Interviewer: What surface of the target does this minibinder cover?

Designer: An exposed strand edge and the flanking helices of malonyl-[acyl-carrier protein] O-methyltransferase from Pseudomonadota. Every structure and binding effect discussed here is computed, not measured.

Interviewer: The target sequence is: MAAGDDYRIDRRAVRRNCRRHAASAVGGEAVVREVAARMDERLDYIRLAAQRILDLGCGTGADRARLQSRYRDARIVGADACPALLDAGRRGGLLARLLGGRSPVVAADALALPFRRASFDMVWSNLMLQWLDDPAPALAEIHRVLEVDGMVMFSTLGPDSLKELRRAFPENAVHRFIDMHDIGDALVRAGFGDPVMDMQMLTVTYADATALLAELRGGGNANARADRPRGLTGTRAWRARLERLEDSRRDGVLPVTLELVFGHAWKQPPKTDERGHPVIRFHPARP

The starting binder is: MKVRIYLIPKGSLVSMKKLKEMEPLEEIEVKNGKSEELKEVAKDFAKKKGLKLDDNLSINPMILDDDGEPLYNVILRVDSVLKID

A model of the two together, with the target as the first chain:
């Protein structure tokens, strides 16, 4: 079950927020880079020699160098629903061009990927799933584009994320997030085998409320809920919200809680053929 | 619903296949298996057993289906901080 039946994301607002992210230039991705490093650390415990990788929700392509370093011979394809982020990544500095050309990128909706089934042996998705009000269709597409014995590795946010903002701002001003149990159930329902749900609380600290809000807006994390406030916020109401946010200050910094949810799961061989009959597996005879 | 409790040293390979081969510490009943409940279960279990949860040791609940078969594994890590300048 998704995060509440009445919770909806406005896709036009998501696109608007991503265009602001792209326009605010490079450097607003510290959390994305930190989470990628933690995803990468978990790969140390997973035996996979990935050769064809989809970076789903790739944004500016911040994770490409990390993936290429771990899987030196892999072909990496980036996909993101936001053309402006893809363009911003391709306009990246001279060093990226000197390191041997451009990574392939495709503007794509995670709910309807433009790839044939069994195209990749790994899907990597860093902080993308939380932008969907229901992850099940995206998980089905990820499963379809993975080959048998391929793996998805992803990160997302759980329900305790942004609790400081929920205390300071109206209920409809802050995103909701799906519990790792429900994501785990969705992986099983999508046909993945041996899922692992890995949770770690992360406190991100900021110097002040202005820096915090600028980072969230500059990173494309502005409110995209369908029921979000649409009117102008008066100066007094805005000040009151900032004062409540400042009440969270501890040891000179403002904390923001992220419940990081890392997941990985495998595409298993089908148990039946395309007509629904059981597949009989034979062990090769020993010589 | 039922969960199997595993104690996992840091650096161990943590796959569901590996866990199915290991002996669980305990099998318990939980209400809904949501993250808040599982965090409380892990905390209570650590206290009951006199364990210090840190970077070297985690308590991992494995979720079971109605037939008692493994569905997926849960790993609960220690909290962390990132400072933005």
């Amino acid at each position: 079950m998704a995060a509440g039946d009445d919770y909806r994301i406005d896709r036009r607002a998501v696109r608007r927020n991503c265009r602001r992210h792209a326009a605010s230039a490079v450097g607003g991705e510290a959390v994305v880079r930190e989470v990628a490093a933690r995803m990468d650390e978990r790969l140390d415990y997973i035996r996979l020699a990935a050769q064809r990788i989809l970076d789903l929700g790739c944004g500016t392509g911040a994770d490409r160098a990390r993936l290429q370093s771990r899987y030196r011979d892999a072909r990496i394809v980036g996909a993101d629903a936001c053309p402006a982020l893809l363009d911003a990544g391709r306009r990246g500095g001279l060093l990226a061009r000197l390191l041997g050309g451009r990574s392939p990128v495709v503007a794509a909706d995670a709910l309807a990927l433009p790839f044939r089934r069994a195209s990749f042996d790994m899907v990597w998705s860093n902080l993308m799933l939380q932008w969907l009000d229901d992850p099940a269709p995206a998980l089905a597409e990820i499963h379809r584009v993975l080959e048998v014995d391929g793996m998805v590795m992803f990160s997302t946010l759980g329900p305790d994320s942004l609790k400081e903002l929920r205390r300071a701002f109206p209920e409809n001003a802050v995103h909701r997030f799906i519990d790792m149990h429900d994501i785990g159930d969705a992986l099983v329902r999508a046909g993945f085998g041996d899922p692992v749900m890995d949770m770690q609380m992360l406190t991100v600290t900021y110097a002040d409320a202005t820096a915090l809000l600028a980072e969230l807006r500059g990173g494309g994390n502005a409110n995209a809920r369908a029921d979000r406030p649409r009117g102008l916020t008066g100066t007094r109401a805005w000040r009151a919200r900032l004062e409540r946010l400042e009440d969270s200050r501890r040891d000179g910094v403002l904390p923001v809680t992220l419940e990081l949810v890392f997941g990985h799961a495998w595409k298993q061989p089908p148990k039946t053929d395309e007509r629904g009959h059981p597949v009989i597996r034979f062990h090769p005879a020993r010589p | 619903m039922k969960v199997r409790i595993y104690l996992i040293p840091k650096g161990s390979l943590v796959s569901m296949k590996k866990l199915k081969e290991m002996e669980p510490l305990e099998e318990i009943e939980v209400k809904n298996g949501k993250s808040e409940e599982l965090k409380e279960v892990a905390k209570d279990f650590a206290k009951k057993k006199g364990l210090k949860l840190d970077d070297n040791l985690s308590i991992n609940p494995m979720i079971l289906d109605d037939d008692g078969e493994p569905l997926y594994n849960v790993i609960l890590r220690v909290d962390s901080v990132l400072k933005i300048d």

Each candidate is compared with the baseline, the best design so far. What does L76F/R77E do?

Designer: It is expected to reduce affinity greatly. The binder's loop residue Arg77 forms a salt bridge with target Asp198, and glutamate puts a like charge there instead. Repulsion is a plausible cause, though the bulkier Phe76, newly touching target Met180, could contribute.

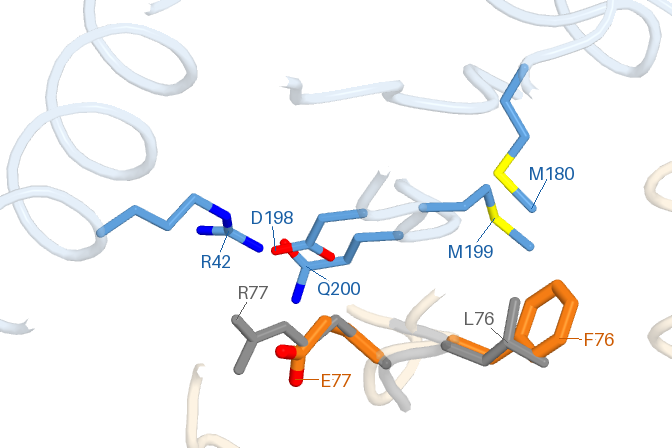
L76F/R77E near target Arg42, Met180, Asp198 and Met199, with old side chains gray, new ones orange and target residues blue. Here and below, any dashes link polar atoms that lie close in one sampled model; only those that persist from model to model count as bonds in the text.

Interviewer: And L38Q/I75L/V81I?

Designer: A large predicted loss. Binder strand residue 75 keeps its contacts, and positions 38 and 81 still only graze the target. The binder's Ser80 loses a hydrogen bond, but that hardly explains so large an effect.

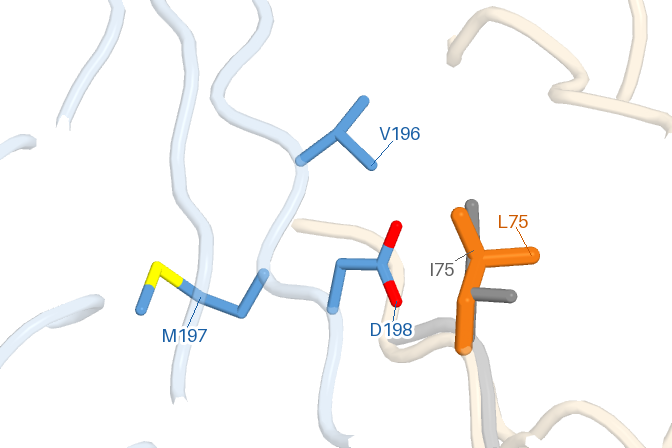
I75L beside target Val196, Met197 and Asp198.

Interviewer: What about L13V?

Designer: Predicted affinity is essentially unchanged, so the baseline stays. This loop residue still rests against target Tyr45, while trading target Ile46 for Arg42.

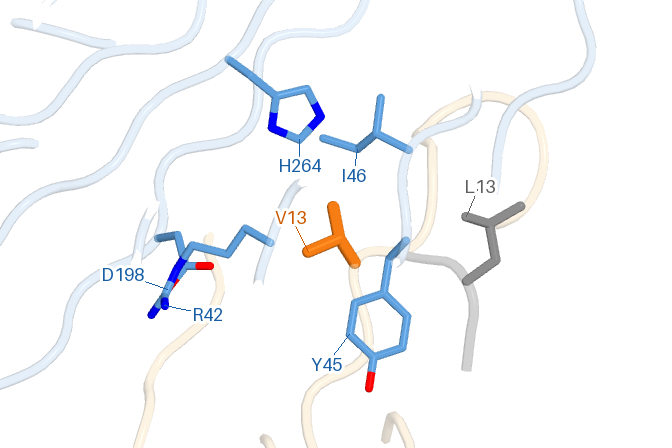
L13V near target Arg42, Tyr45 and Ile46, with the old binder overlaid on the new pose.

Interviewer: How does L71M/I84V fare?

Designer: It is expected to reduce affinity. The binder's Ile84 lies against target Val204 and Tyr206 and pairs backbones with Thr205, whereas the shorter valine holds no lasting contact. The strand end may be loosening, although the peripheral L71M could share the blame.

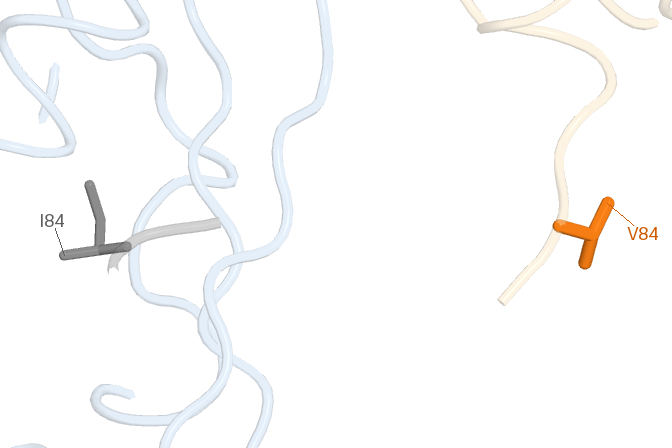
I84V, with the old binder overlaid on the new pose and no target residue close enough to draw.

Interviewer: What happens with S80E?

Designer: A predicted gain, making this the baseline. Glutamate adds packing against target Gln200, yet this strand position gives up a hydrogen bond to target Arg38 and backbone pairing with Met201 and Thr203. The contacts don't explain the improvement.

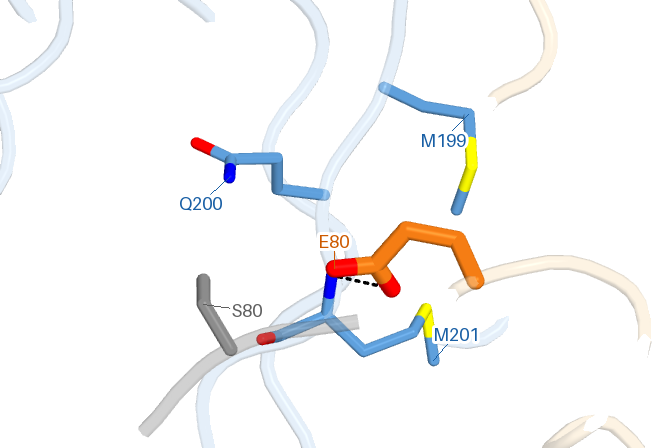
S80E near target Met199, Gln200 and Met201, with the old binder overlaid on the new pose.

Interviewer: And L13D/M16I?

Designer: The pair is expected to enhance affinity and is carried forward. Binder residue 13 lets go of target Tyr45 and Ile46, while helix residue 16 adds a backbone hydrogen bond to target Asp194. The binder's Val14 and Tyr72 also gain contacts. Neither mutation can be credited alone.

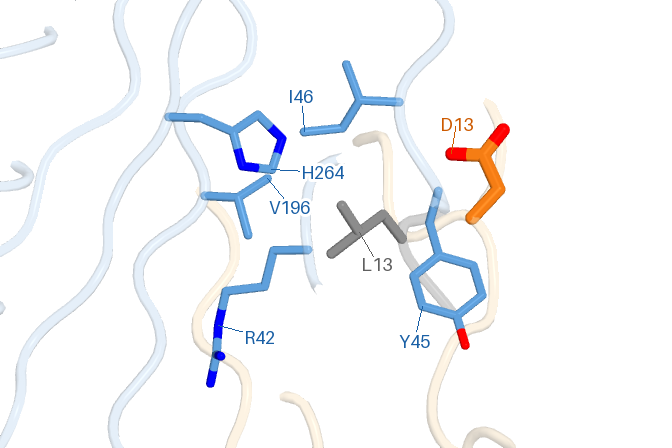
L13D with target Arg42, Tyr45 and Ile46.

Interviewer: What about K34R/A46L/E80S?

Designer: This brings a predicted gain and becomes the baseline. In the binder, loop residue Arg34 keeps lysine's salt bridge to target Asp182, helix residue Leu46 stays off the interface, and the restored Ser80 recovers its original bonds. Binder Lys10 also gains a salt bridge to target Glu41. Since glutamate helped earlier, serine's return need not be the cause.

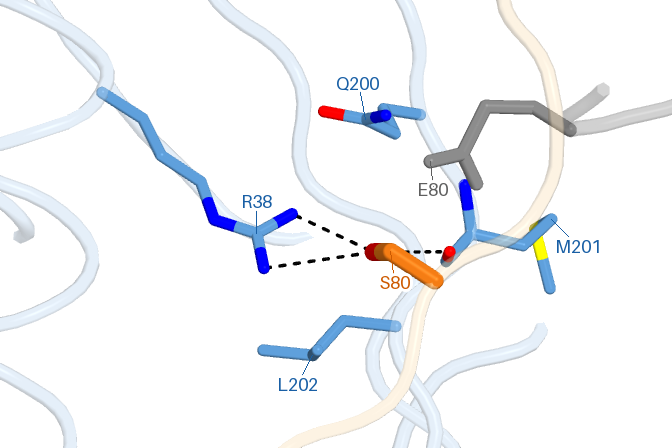
E80S near target Arg38, Gln200 and Met201, with the old binder overlaid on the new pose.

Interviewer: What does G33L do?

Designer: Expected affinity holds level, and the mutation is not kept. Leucine in this loop settles against target His181 as binder Arg34 loses that contact, perhaps an even exchange.

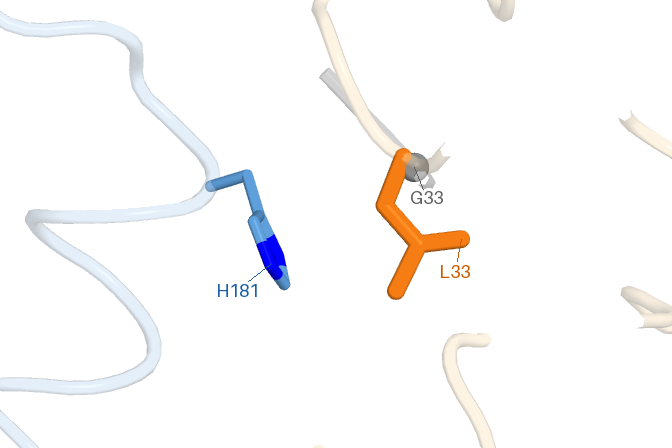
G33L beside target His181.

Interviewer: And I16V/Y72L/V81M?

Designer: No appreciable change is predicted, so the baseline stands. Leucine at binder strand position 72 loses tyrosine's hydrogen bonds to target His181 but covers much the same patch. Binder Asn32 and Gly33 now bond to that histidine, possibly compensating. The binder's Val16 lacks the bond to target Asp194, while its Met81 reaches target Thr203.

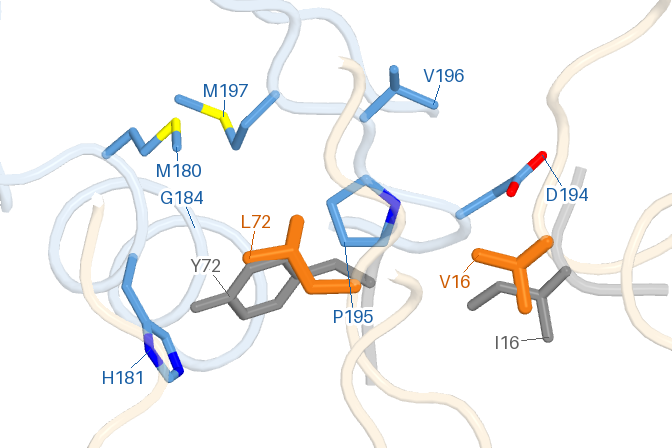
I16V/Y72L with target His181, Asp194, Pro195 and Met197.

Interviewer: How does I16K fare?

Designer: It gives a predicted loss. Lysine touches target Asp194 without forming a salt bridge, and the backbone hydrogen bond disappears. The valine candidate loses that bond too at no net cost, so a preference for a branched, nonpolar side chain may be the better explanation.

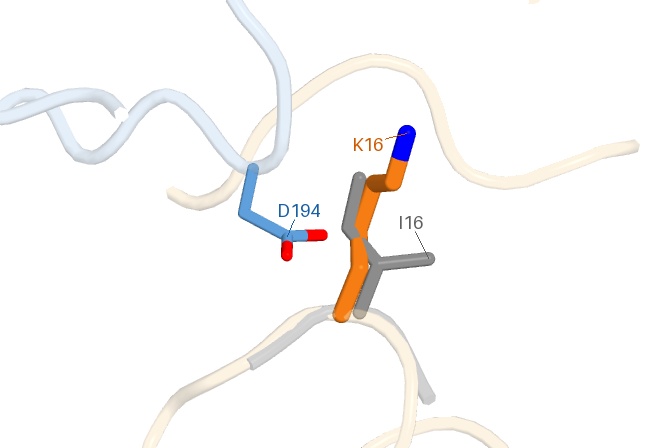
I16K beside target Asp194.

Interviewer: What about K39V/V74A/L82A?

Designer: Together they are expected to reduce affinity. The binder's helix loses Lys39's salt bridges to target Asp160 and Glu259. On its strands, Ala74 scarcely reaches target Met180, and Ala82 gives up target Val31 and Val204. Any of these shortened side chains could be responsible.

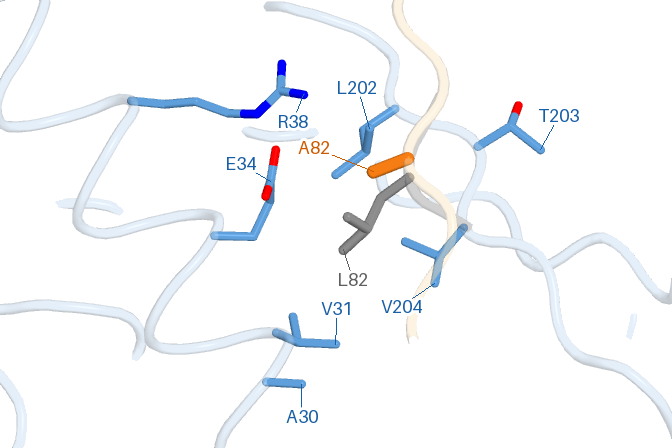
L82A among target Val31, Glu34, Thr203 and Val204.

Interviewer: And I75M?

Designer: The prediction is neutral, and isoleucine stays. Methionine preserves packing with target Val196 and Asp198 and backbone pairing with Met197 and Met199, so it seems an adequate substitute.

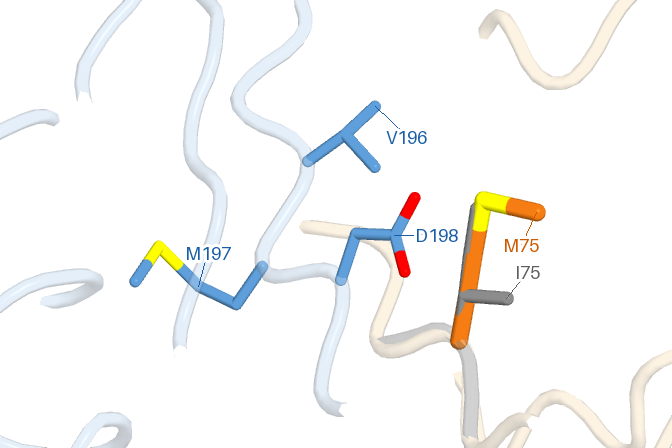
I75M beside target Val196, Met197 and Asp198.

Interviewer: What happens with R34K/R77S/I84L?

Designer: A predicted loss. Binder Lys34 and Leu84 keep most of their predecessors' contacts, but Ser77 cannot form the salt bridge to target Asp198. Both candidates that replace Arg77 suffer, suggesting its charge matters, though neither isolates it.

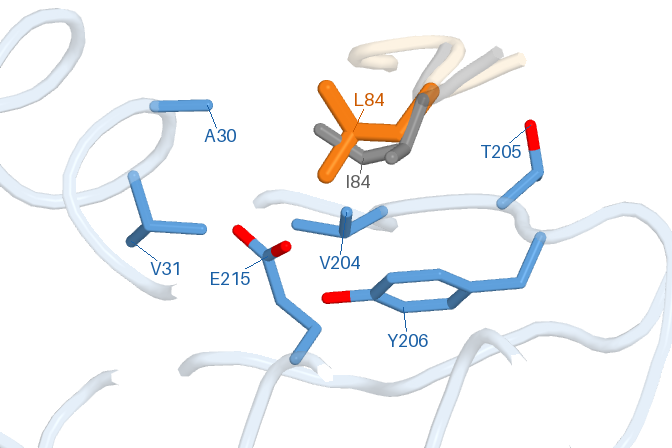
I84L among target Ala30, Val204, Thr205 and Tyr206.

Interviewer: What about S15Y/N32H?

Designer: Affinity is expected to stay about the same, so neither loop mutation is kept. Binder Tyr15 adds packing and hydrogen bonds with target His264 and Trp266, while binder His32 remains peripheral. Contacts lost by the binder's Ile16 and Arg34 may offset the additions.

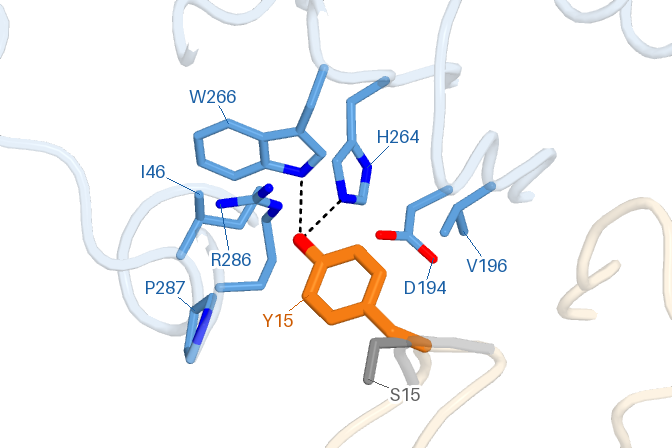
S15Y near target Asp194, Val196, His264 and Trp266.

Interviewer: And S35I/L38T/D67G?

Designer: That combination is expected to reduce affinity. Isoleucine at binder helix position 35 packs more widely but loses serine's hydrogen bond to target Glu259, which also loses its salt bridge with binder Lys39. Covering a carboxylate while removing its partners is probably costly. Binder Thr38 and Gly67 make no lasting target contact, but could affect the fold.

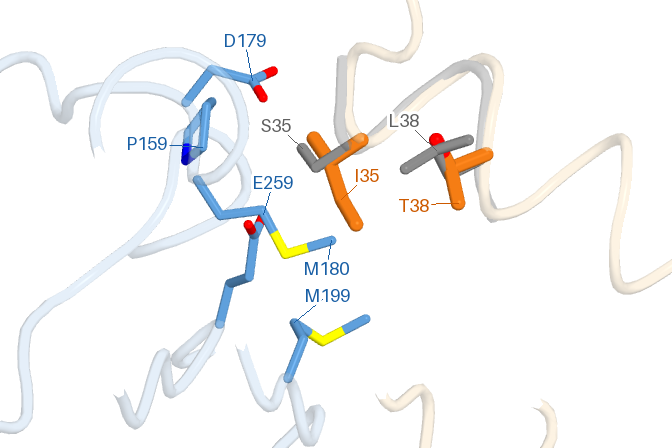
S35I/L38T near target Asp179, Met180 and Glu259.

Interviewer: How does V14I/D79S fare?

Designer: There is no clear predicted gain or loss, and the baseline stays. In the binder's loops, Ile14 sits more fully against target Val196, and Ser79 touches target Met201 as aspartate does.

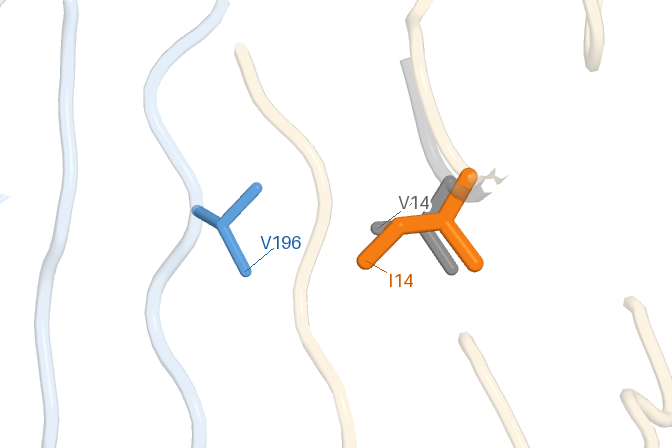
V14I beside target Val196.

Interviewer: Which design is best overall?

Designer: The one carrying L13D/M16I/K34R/A46L, with position 80 back to serine. It shows a large predicted gain over the start, and its interface is modelled with confidence.

Its sequence is: MKVRIYLIPKGSDVSIKKLKEMEPLEEIEVKNGRSEELKEVAKDFLKKKGLKLDDNLSINPMILDDDGEPLYNVILRVDSVLKID

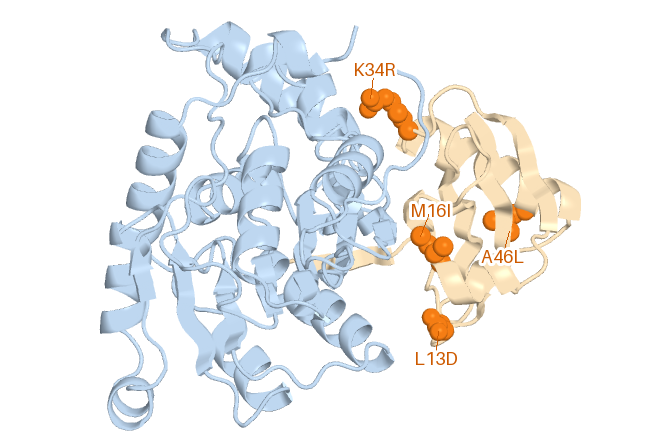
The final complex, with the target pale blue, the binder pale orange and side chains that differ from the start as orange spheres.

Interviewer: So what does this target want from a binder?

Designer: The predictions favor an extended binder segment, residues 73 to 84, pairing backbones with target Pro195 through Thr205. Substantial nonpolar side chains line it: Val74 against target Met180, isoleucine or methionine at 75 against target Val196, and Leu82 and Ile84 around target Val204. Binder position 72 covers target Gly184 and Pro195, and position 16 does better with isoleucine than lysine.

The target's acidic residues appear to want positive or hydrogen-bonding partners. The binder supplies Arg77 for Asp198, Lys39 for Asp160 and Glu259, Ser35 for Glu259, and a basic residue at 34 for Asp182.

Most of this evidence comes from combined mutations, but the predictions argue against removing those partners, placing an acid opposite target Asp198, or trimming the nonpolar strand residues. Extra contacts at the rim, as at binder positions 14, 15 and 33, bring no predicted gain in themselves.